# A nanobody against a Phascolarctobacterium helix-turn-helix protein

The target was a DNA-binding helix-turn-helix protein from Phascolarctobacterium.

Target sequence: MFAEKYRSIGLNILYYRRLKGLSQEALSIKAGLTRSYISKIERGAARCGLEVFFLIAQALEVDPAELISDLPPGTESAQK

Starting nanobody, numbered sequentially along the chain: QVQLQESGGGLVQAGGSLRLSCAASGRTDSIHAMGWFRQAPGKEREFVAAIRLRSGSIKYVDSVKGRFTISRDNSKNTVYLEMNSLKPEDTAVYYCGASDRPGIRASDISKYNYWGQGTQVTVSS

All structures here were modeled, and every statement about binding is a prediction drawn from those models, not a measurement.

## The loops facing target D63 and E66

The first step, I58T/R105Y, had a negative predicted effect. In the starting binder, I58 in CDR2 made no lasting contact with the target, and R105 in CDR3 only grazed target D63. The variant could not be placed reliably on the target, a loss that such sparse contacts do not explain. The starting design remained the baseline, the best design so far.

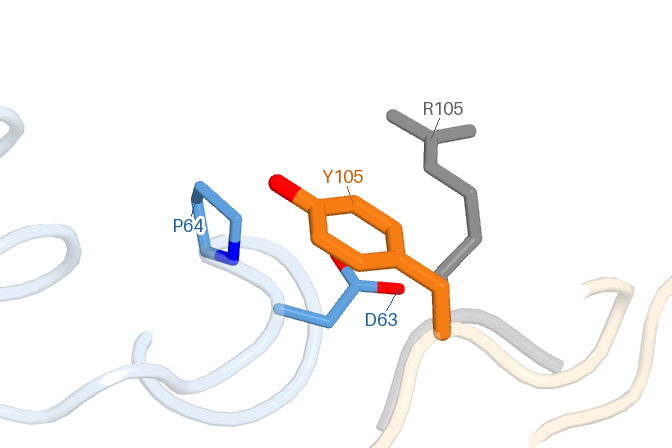
R105Y beside target D63 and P64, with the old side chain gray, the new one orange and target residues blue. Throughout, dashed lines are the polar contacts of just the one model drawn; the text goes by what most predictions agree on, which may be fewer bonds.

For S55M/R105T, the prediction was also negative. Binder S55 in CDR2 had hydrogen-bonded to target E66, and methionine has no hydroxyl to offer a carboxylate. Losing that bond may have contributed, although R105 changed too and the modeling gave no dependable complex to inspect.

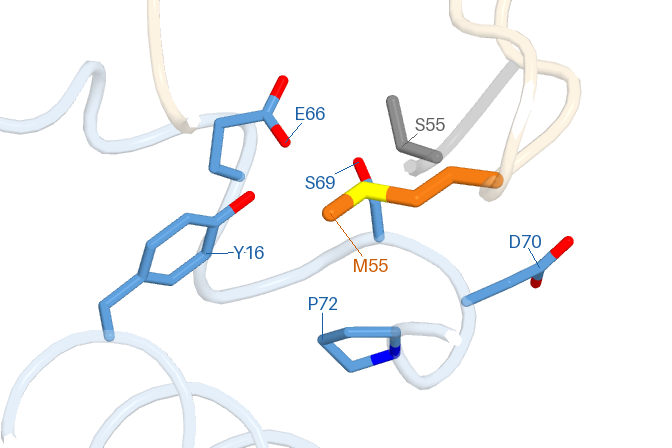
S55M with target Y16, E66, S69 and P72.

P102Q/R105K had a negative predicted effect as well, with no clear binding mode. Binder P102 in CDR3 had rested against target Y16 and L19. Proline provides a compact nonpolar surface and stiffens its loop, and a flexible, polar glutamine would be expected to give up both advantages.

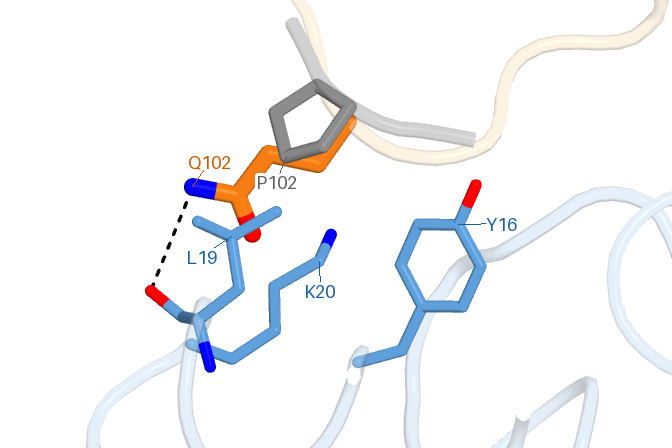
P102Q near target Y16, L19 and K20.

With S55F/R105K, the predicted effect was negative and the binder's placement uncertain. Lysine kept the positive charge near target D63, but phenylalanine removed the hydroxyl that had bonded to target E66. Like methionine, it put a large nonpolar group where a small polar one had served.

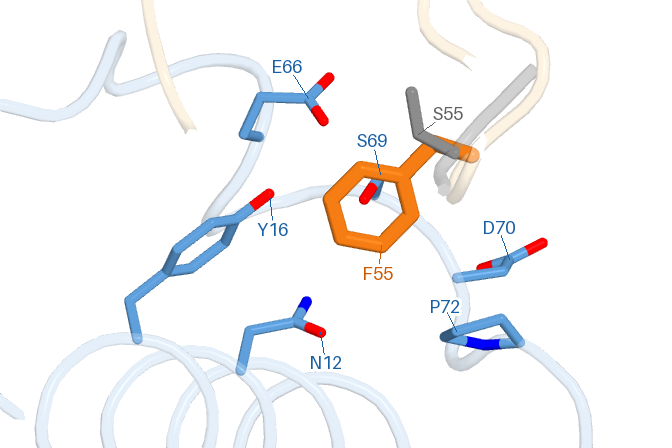
S55F overlaid on the baseline pose, among target N12, Y16, E66 and P72.

H32L/R52N came out negative in the prediction. Binder H32 in CDR1 had only brushed target Y15 and L19, whereas R52 in CDR2 had formed salt bridges to target D63 and E66 and lain against the latter. Neutral asparagine cannot form those bridges, but without a trustworthy model of the complex, neither mutation could be singled out.

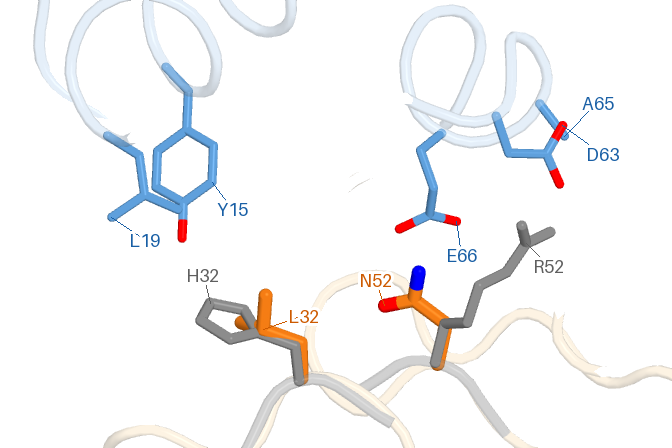
R52N and H32L overlaid on the baseline pose, with target Y15, L19, D63 and E66.

## The CDR3 backbone and the CDR2 side chains

The predicted effect of S57K/G103Y was negative, and no convincing complex emerged. Binder S57 in CDR2 had hydrogen-bonded to target E66, while G103 in CDR3 had made a backbone-to-backbone hydrogen bond with target D63. Glycine lets two main chains approach closely, so a tyrosine there may have crowded the contact or changed the loop's shape.

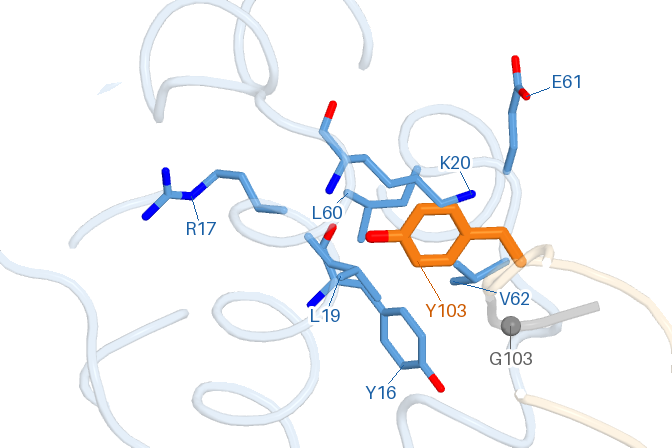
G103Y overlaid on the baseline pose, near target Y16, K20, E61 and V62.

G103K/I104Y likewise gave a negative predicted effect and an unresolved binding mode. The binder's I104 had made only glancing contact with target D63, making the loss of glycine the more natural suspect. Two very different side chains at 103 had now accompanied a decline, consistent with a need for little bulk there, though neither was tested alone.

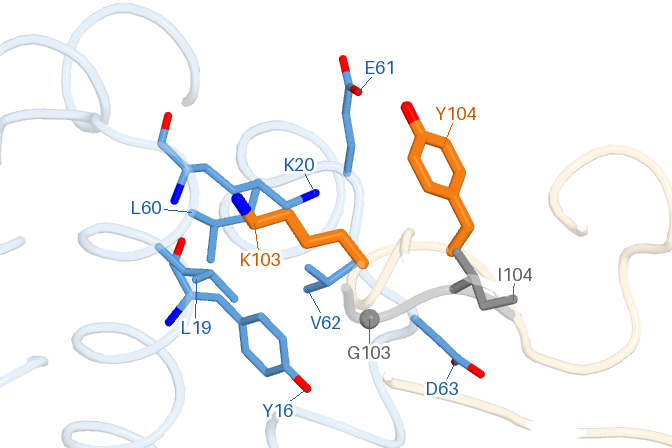
G103K and I104Y overlaid on the baseline pose, near target K20, E61, V62 and D63.

For R52I/R54W, the predicted effect was again negative. Besides removing the salt bridges of binder R52, it replaced R54 in CDR2, which had hydrogen-bonded to target N12 and lain against target Y15 and P72. Arginine pairs a flexible stem with a polar tip, a combination that rigid tryptophan may not reproduce. The variant found no reliable position on the target.

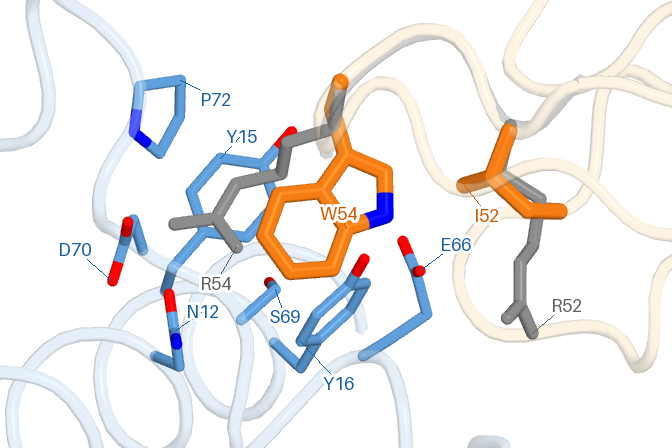
R54W and R52I overlaid on the baseline pose, with target N12, Y15, E66 and P72.

R52S/R105Y had a positive predicted effect and became the baseline. Binder S52 made a hydrogen bond to target E66 in place of arginine's salt bridges, and Y105 lay against target D63 and P64, which R105 had scarcely reached. Elsewhere on the binder, K59 gained a salt bridge to target D63, and S57 lost its hydrogen bond to target E66.

The tyrosine ring plausibly supplied a broader contact surface, while the small serine may have left room for its neighbors. Yet R105Y had also been part of the unfavorable first step, so whatever it contributed depended on the accompanying mutation.

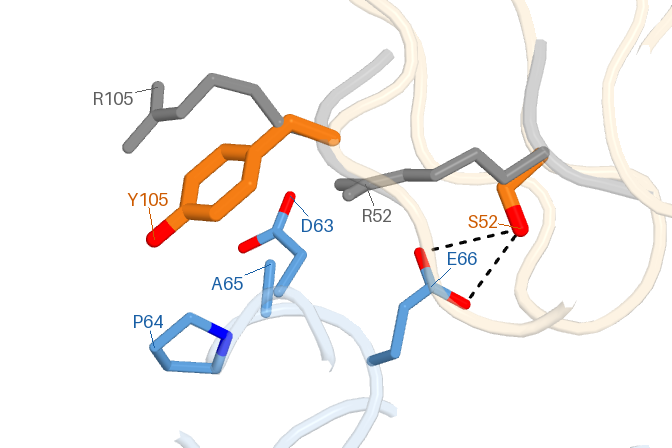
R52S and R105Y with target D63, P64, A65 and E66.

## Around the target's acidic pair and Y16

S55Y/P102I had a strongly negative predicted effect, leaving no credible complex. It altered both the binder's hydrogen bond from S55 to target E66 and its contact from P102 to target Y16 and L19. Tyrosine retains a hydroxyl and isoleucine remains nonpolar, which suggests that size and shape mattered at one or both sites.

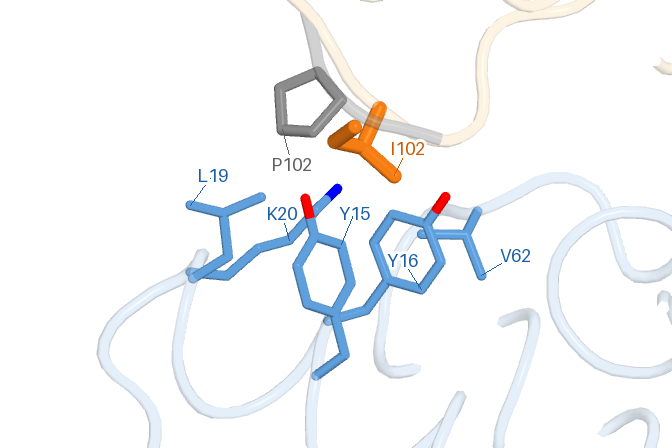
P102I overlaid on the baseline pose, beside target Y15, Y16, L19 and K20.

The prediction for S57R/A106L was positive, and both mutations were carried forward. Binder S57 had by then retained only slight contact with target E66. R57 formed salt bridges to both D63 and E66 and leaned against target A65, while binder K59 gave up its bridge to D63. Arginine's broad, charged tip suits two neighboring carboxylates. Position 106 in CDR3 made no persistent target contact as alanine or leucine, so the contacts point to R57, although the two mutations were never separated.

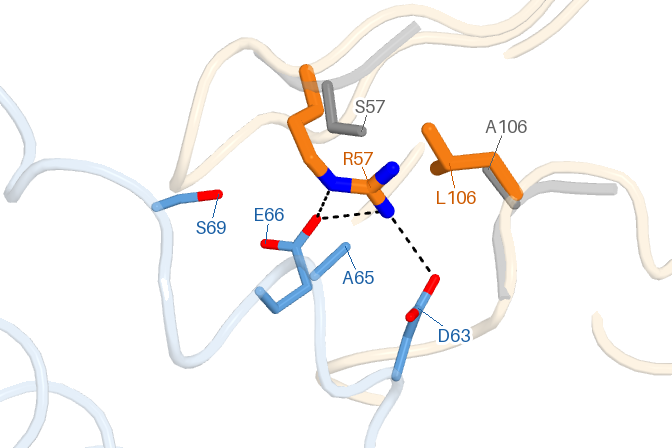
S57R and A106L with target D63, A65, E66 and S69.

S52R/R54F produced a large negative predicted effect. The restored binder R52 bridged target D63 and E66 again, but F54 held none of the contacts R54 had made with target N12, Y15, Y16 and P72. The binder shifted, and its P102 gained a backbone hydrogen bond to target K20. Meanwhile, binder S55 lost its bond to target E66, and R57 lost its contacts with target D63 and A65. The new interactions apparently did not repay those losses.

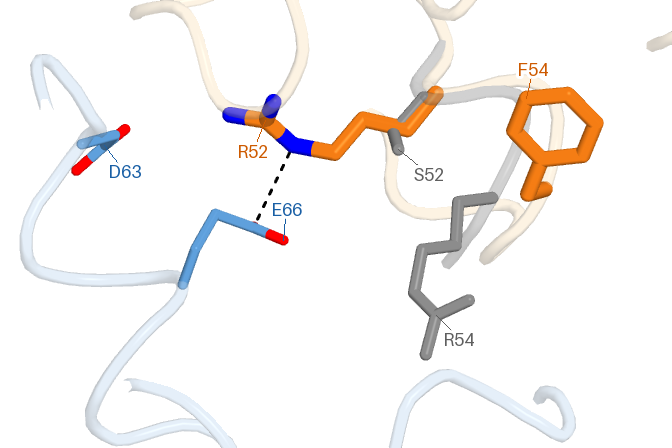
R54F and S52R with target D63 and E66, the old binder overlaid on the new pose.

With R54L/Y105K, the predicted effect was strongly negative, and the binder could not be positioned with any certainty. Leucine at binder position 54 could not hydrogen-bond to target N12, and lysine at 105 lacked the ring that had covered target D63. A positive charge near that aspartate was evidently not enough to compensate.

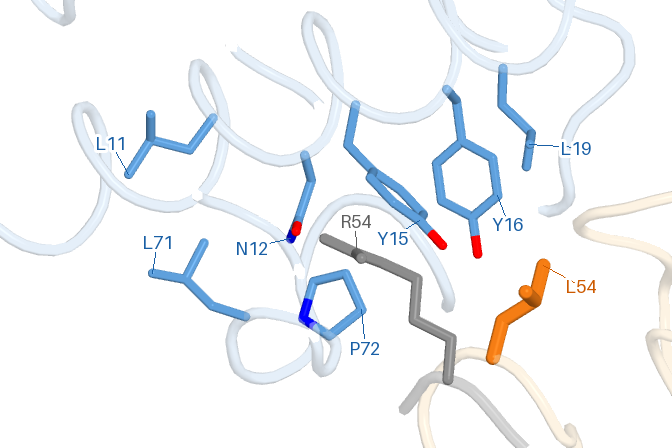
R54L among target N12, Y15, Y16 and P72.

S52R/Y105R, which restored two starting residues, was markedly negative in its predicted effect. Binder R52 lay against target E66 and formed a salt bridge with it, while R105 hardly reached target D63. The binder also lost the hydrogen bond from S55 to target E66 and the contacts from R54 to target Y16 and P72. Both returns to R52 had thus cost the S55 bond, suggesting that a second arginine alongside R57 crowded the acidic site.

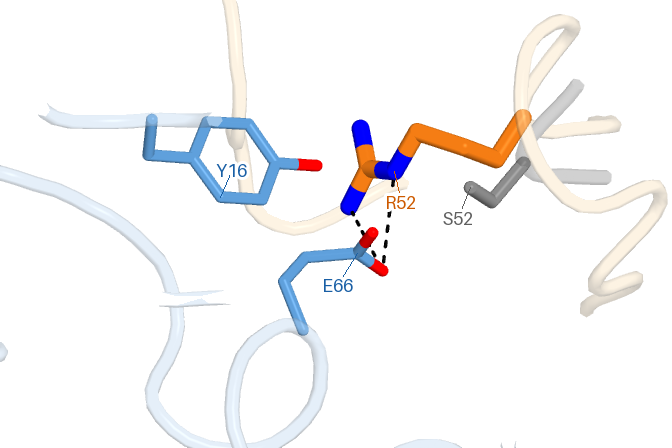
S52R with target Y16 and E66.

The predicted effect of R57K/Y105R was also strongly negative, with no well-defined complex. Binder R57 had bridged target D63 and E66 and touched A65. Lysine keeps the charge but has fewer hydrogen-bond donors with which to span two acids. The simultaneous loss of the binder's Y105 ring against target D63 could also account for the decline.

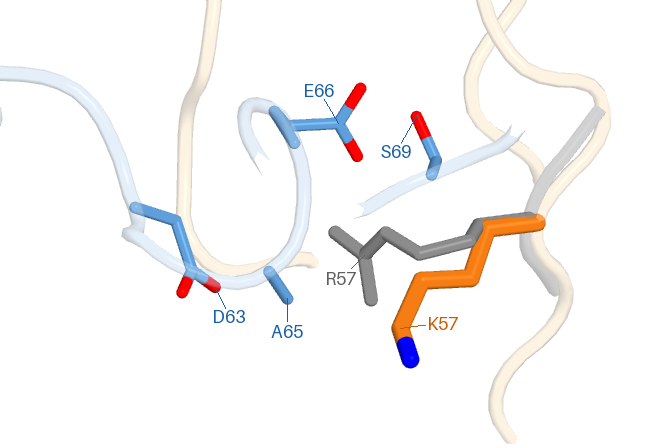
R57K near target D63, A65, E66 and S69.

R57Y/Y105R brought another large negative predicted effect and no dependable placement. It swapped the binder's arginine and tyrosine, taking the charge from the position that bridged target D63 and E66 and putting it where arginine had made little contact. The location of each side chain appeared to matter more than the overall composition.

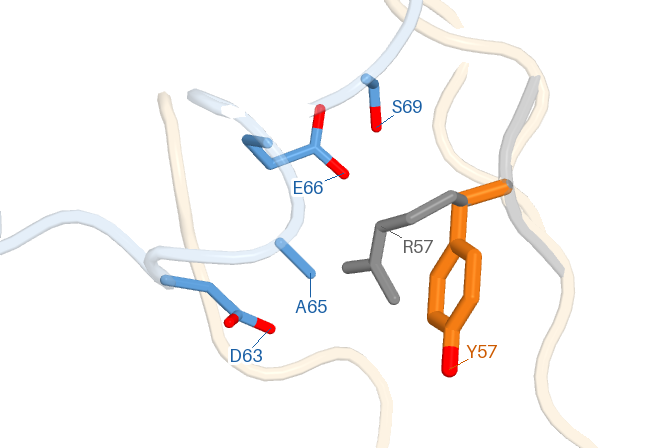
R57Y overlaid on the baseline pose, near target D63, A65 and E66.

For S52G/R57L, the prediction was strongly negative, and the binding mode was again unresolved. Glycine removed the binder hydroxyl that bonded to target E66, and leucine removed the salt bridges to D63 and E66. Binder Y105 was retained here, so it could not sustain the predicted interface once both polar partners were gone.

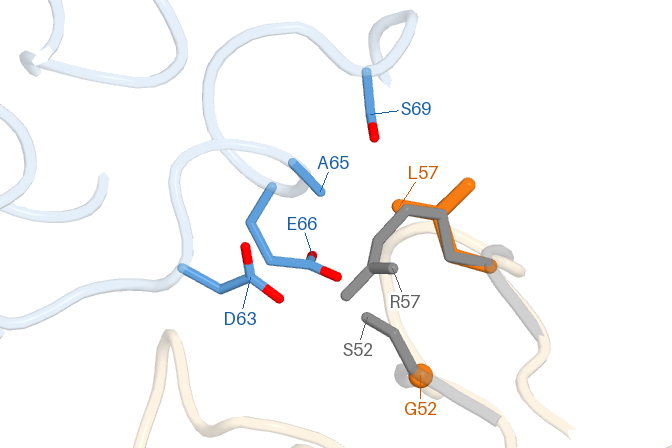
R57L and S52G overlaid on the baseline pose, near target D63, A65 and E66.

## The edge at target L19

H32Y/I104A had a positive predicted effect and became the baseline. Where binder H32 had only skimmed target Y15 and L19, the larger Y32 ring settled against L19. Binder A104, like the isoleucine before it, only grazed target D63, and P102 gained a backbone hydrogen bond to target K20. Better nonpolar contact and a small adjustment of CDR3 are both plausible causes, and the paired mutations leave the credit shared.

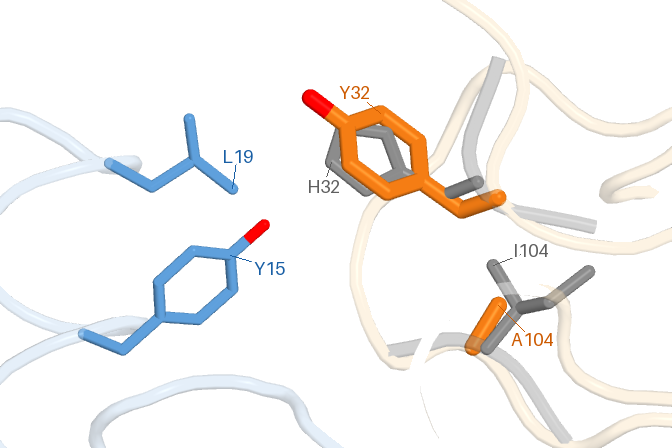
H32Y and I104A with target Y15 and L19.

## The interface as a whole

The best design overall carried H32Y/R52S/S57R/I104A/R105Y/A106L. Its predicted binding was far better than that of the starting nanobody, though confidence in the modeled interface was only moderate.

Final sequence: QVQLQESGGGLVQAGGSLRLSCAASGRTDSIYAMGWFRQAPGKEREFVAAISLRSGRIKYVDSVKGRFTISRDNSKNTVYLEMNSLKPEDTAVYYCGASDRPGAYLSDISKYNYWGQGTQVTVSS

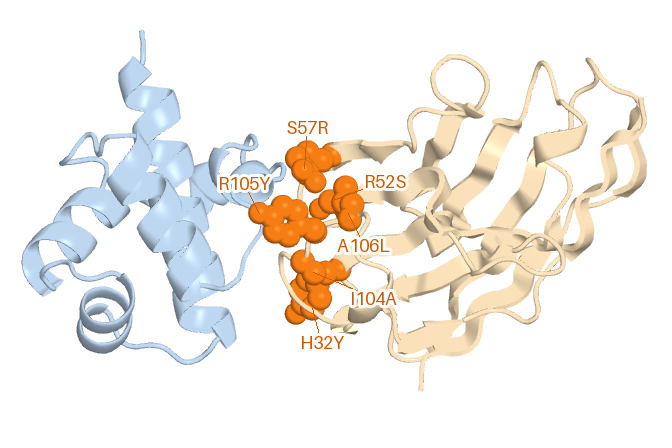
The whole final complex, with the target pale blue, the binder pale orange and the side chains that differ from the start as orange spheres.

At the target's acidic pair, D63 and E66, the predictions favored one well-placed binder arginine, R57, reaching both carboxylates, with the small hydroxyl side chains of S52 and S55 bonding to E66. They also favored glycine at binder position 103 for the backbone bond to target D63, and a tyrosine ring at 105 against target D63 and P64.

Along the target helix bearing N12, Y15, Y16, L19 and K20, they favored binder R54, which bonded to N12 and lay against both tyrosines and target P72. Binder P102 covered target Y16 and L19 and bonded to K20 through its backbone, while an aromatic Y32 added contact with L19.

The predictions disfavored bulky residues at binder positions 55 and 103, replacement of R54, R57 or P102, a return to arginine at 52 alongside R57, and a basic residue in place of Y105. Because every step changed two residues, these preferences are inferences from combinations. Together they favored charge placed precisely against the acidic pair and close-fitting rings on the nonpolar surfaces beside it.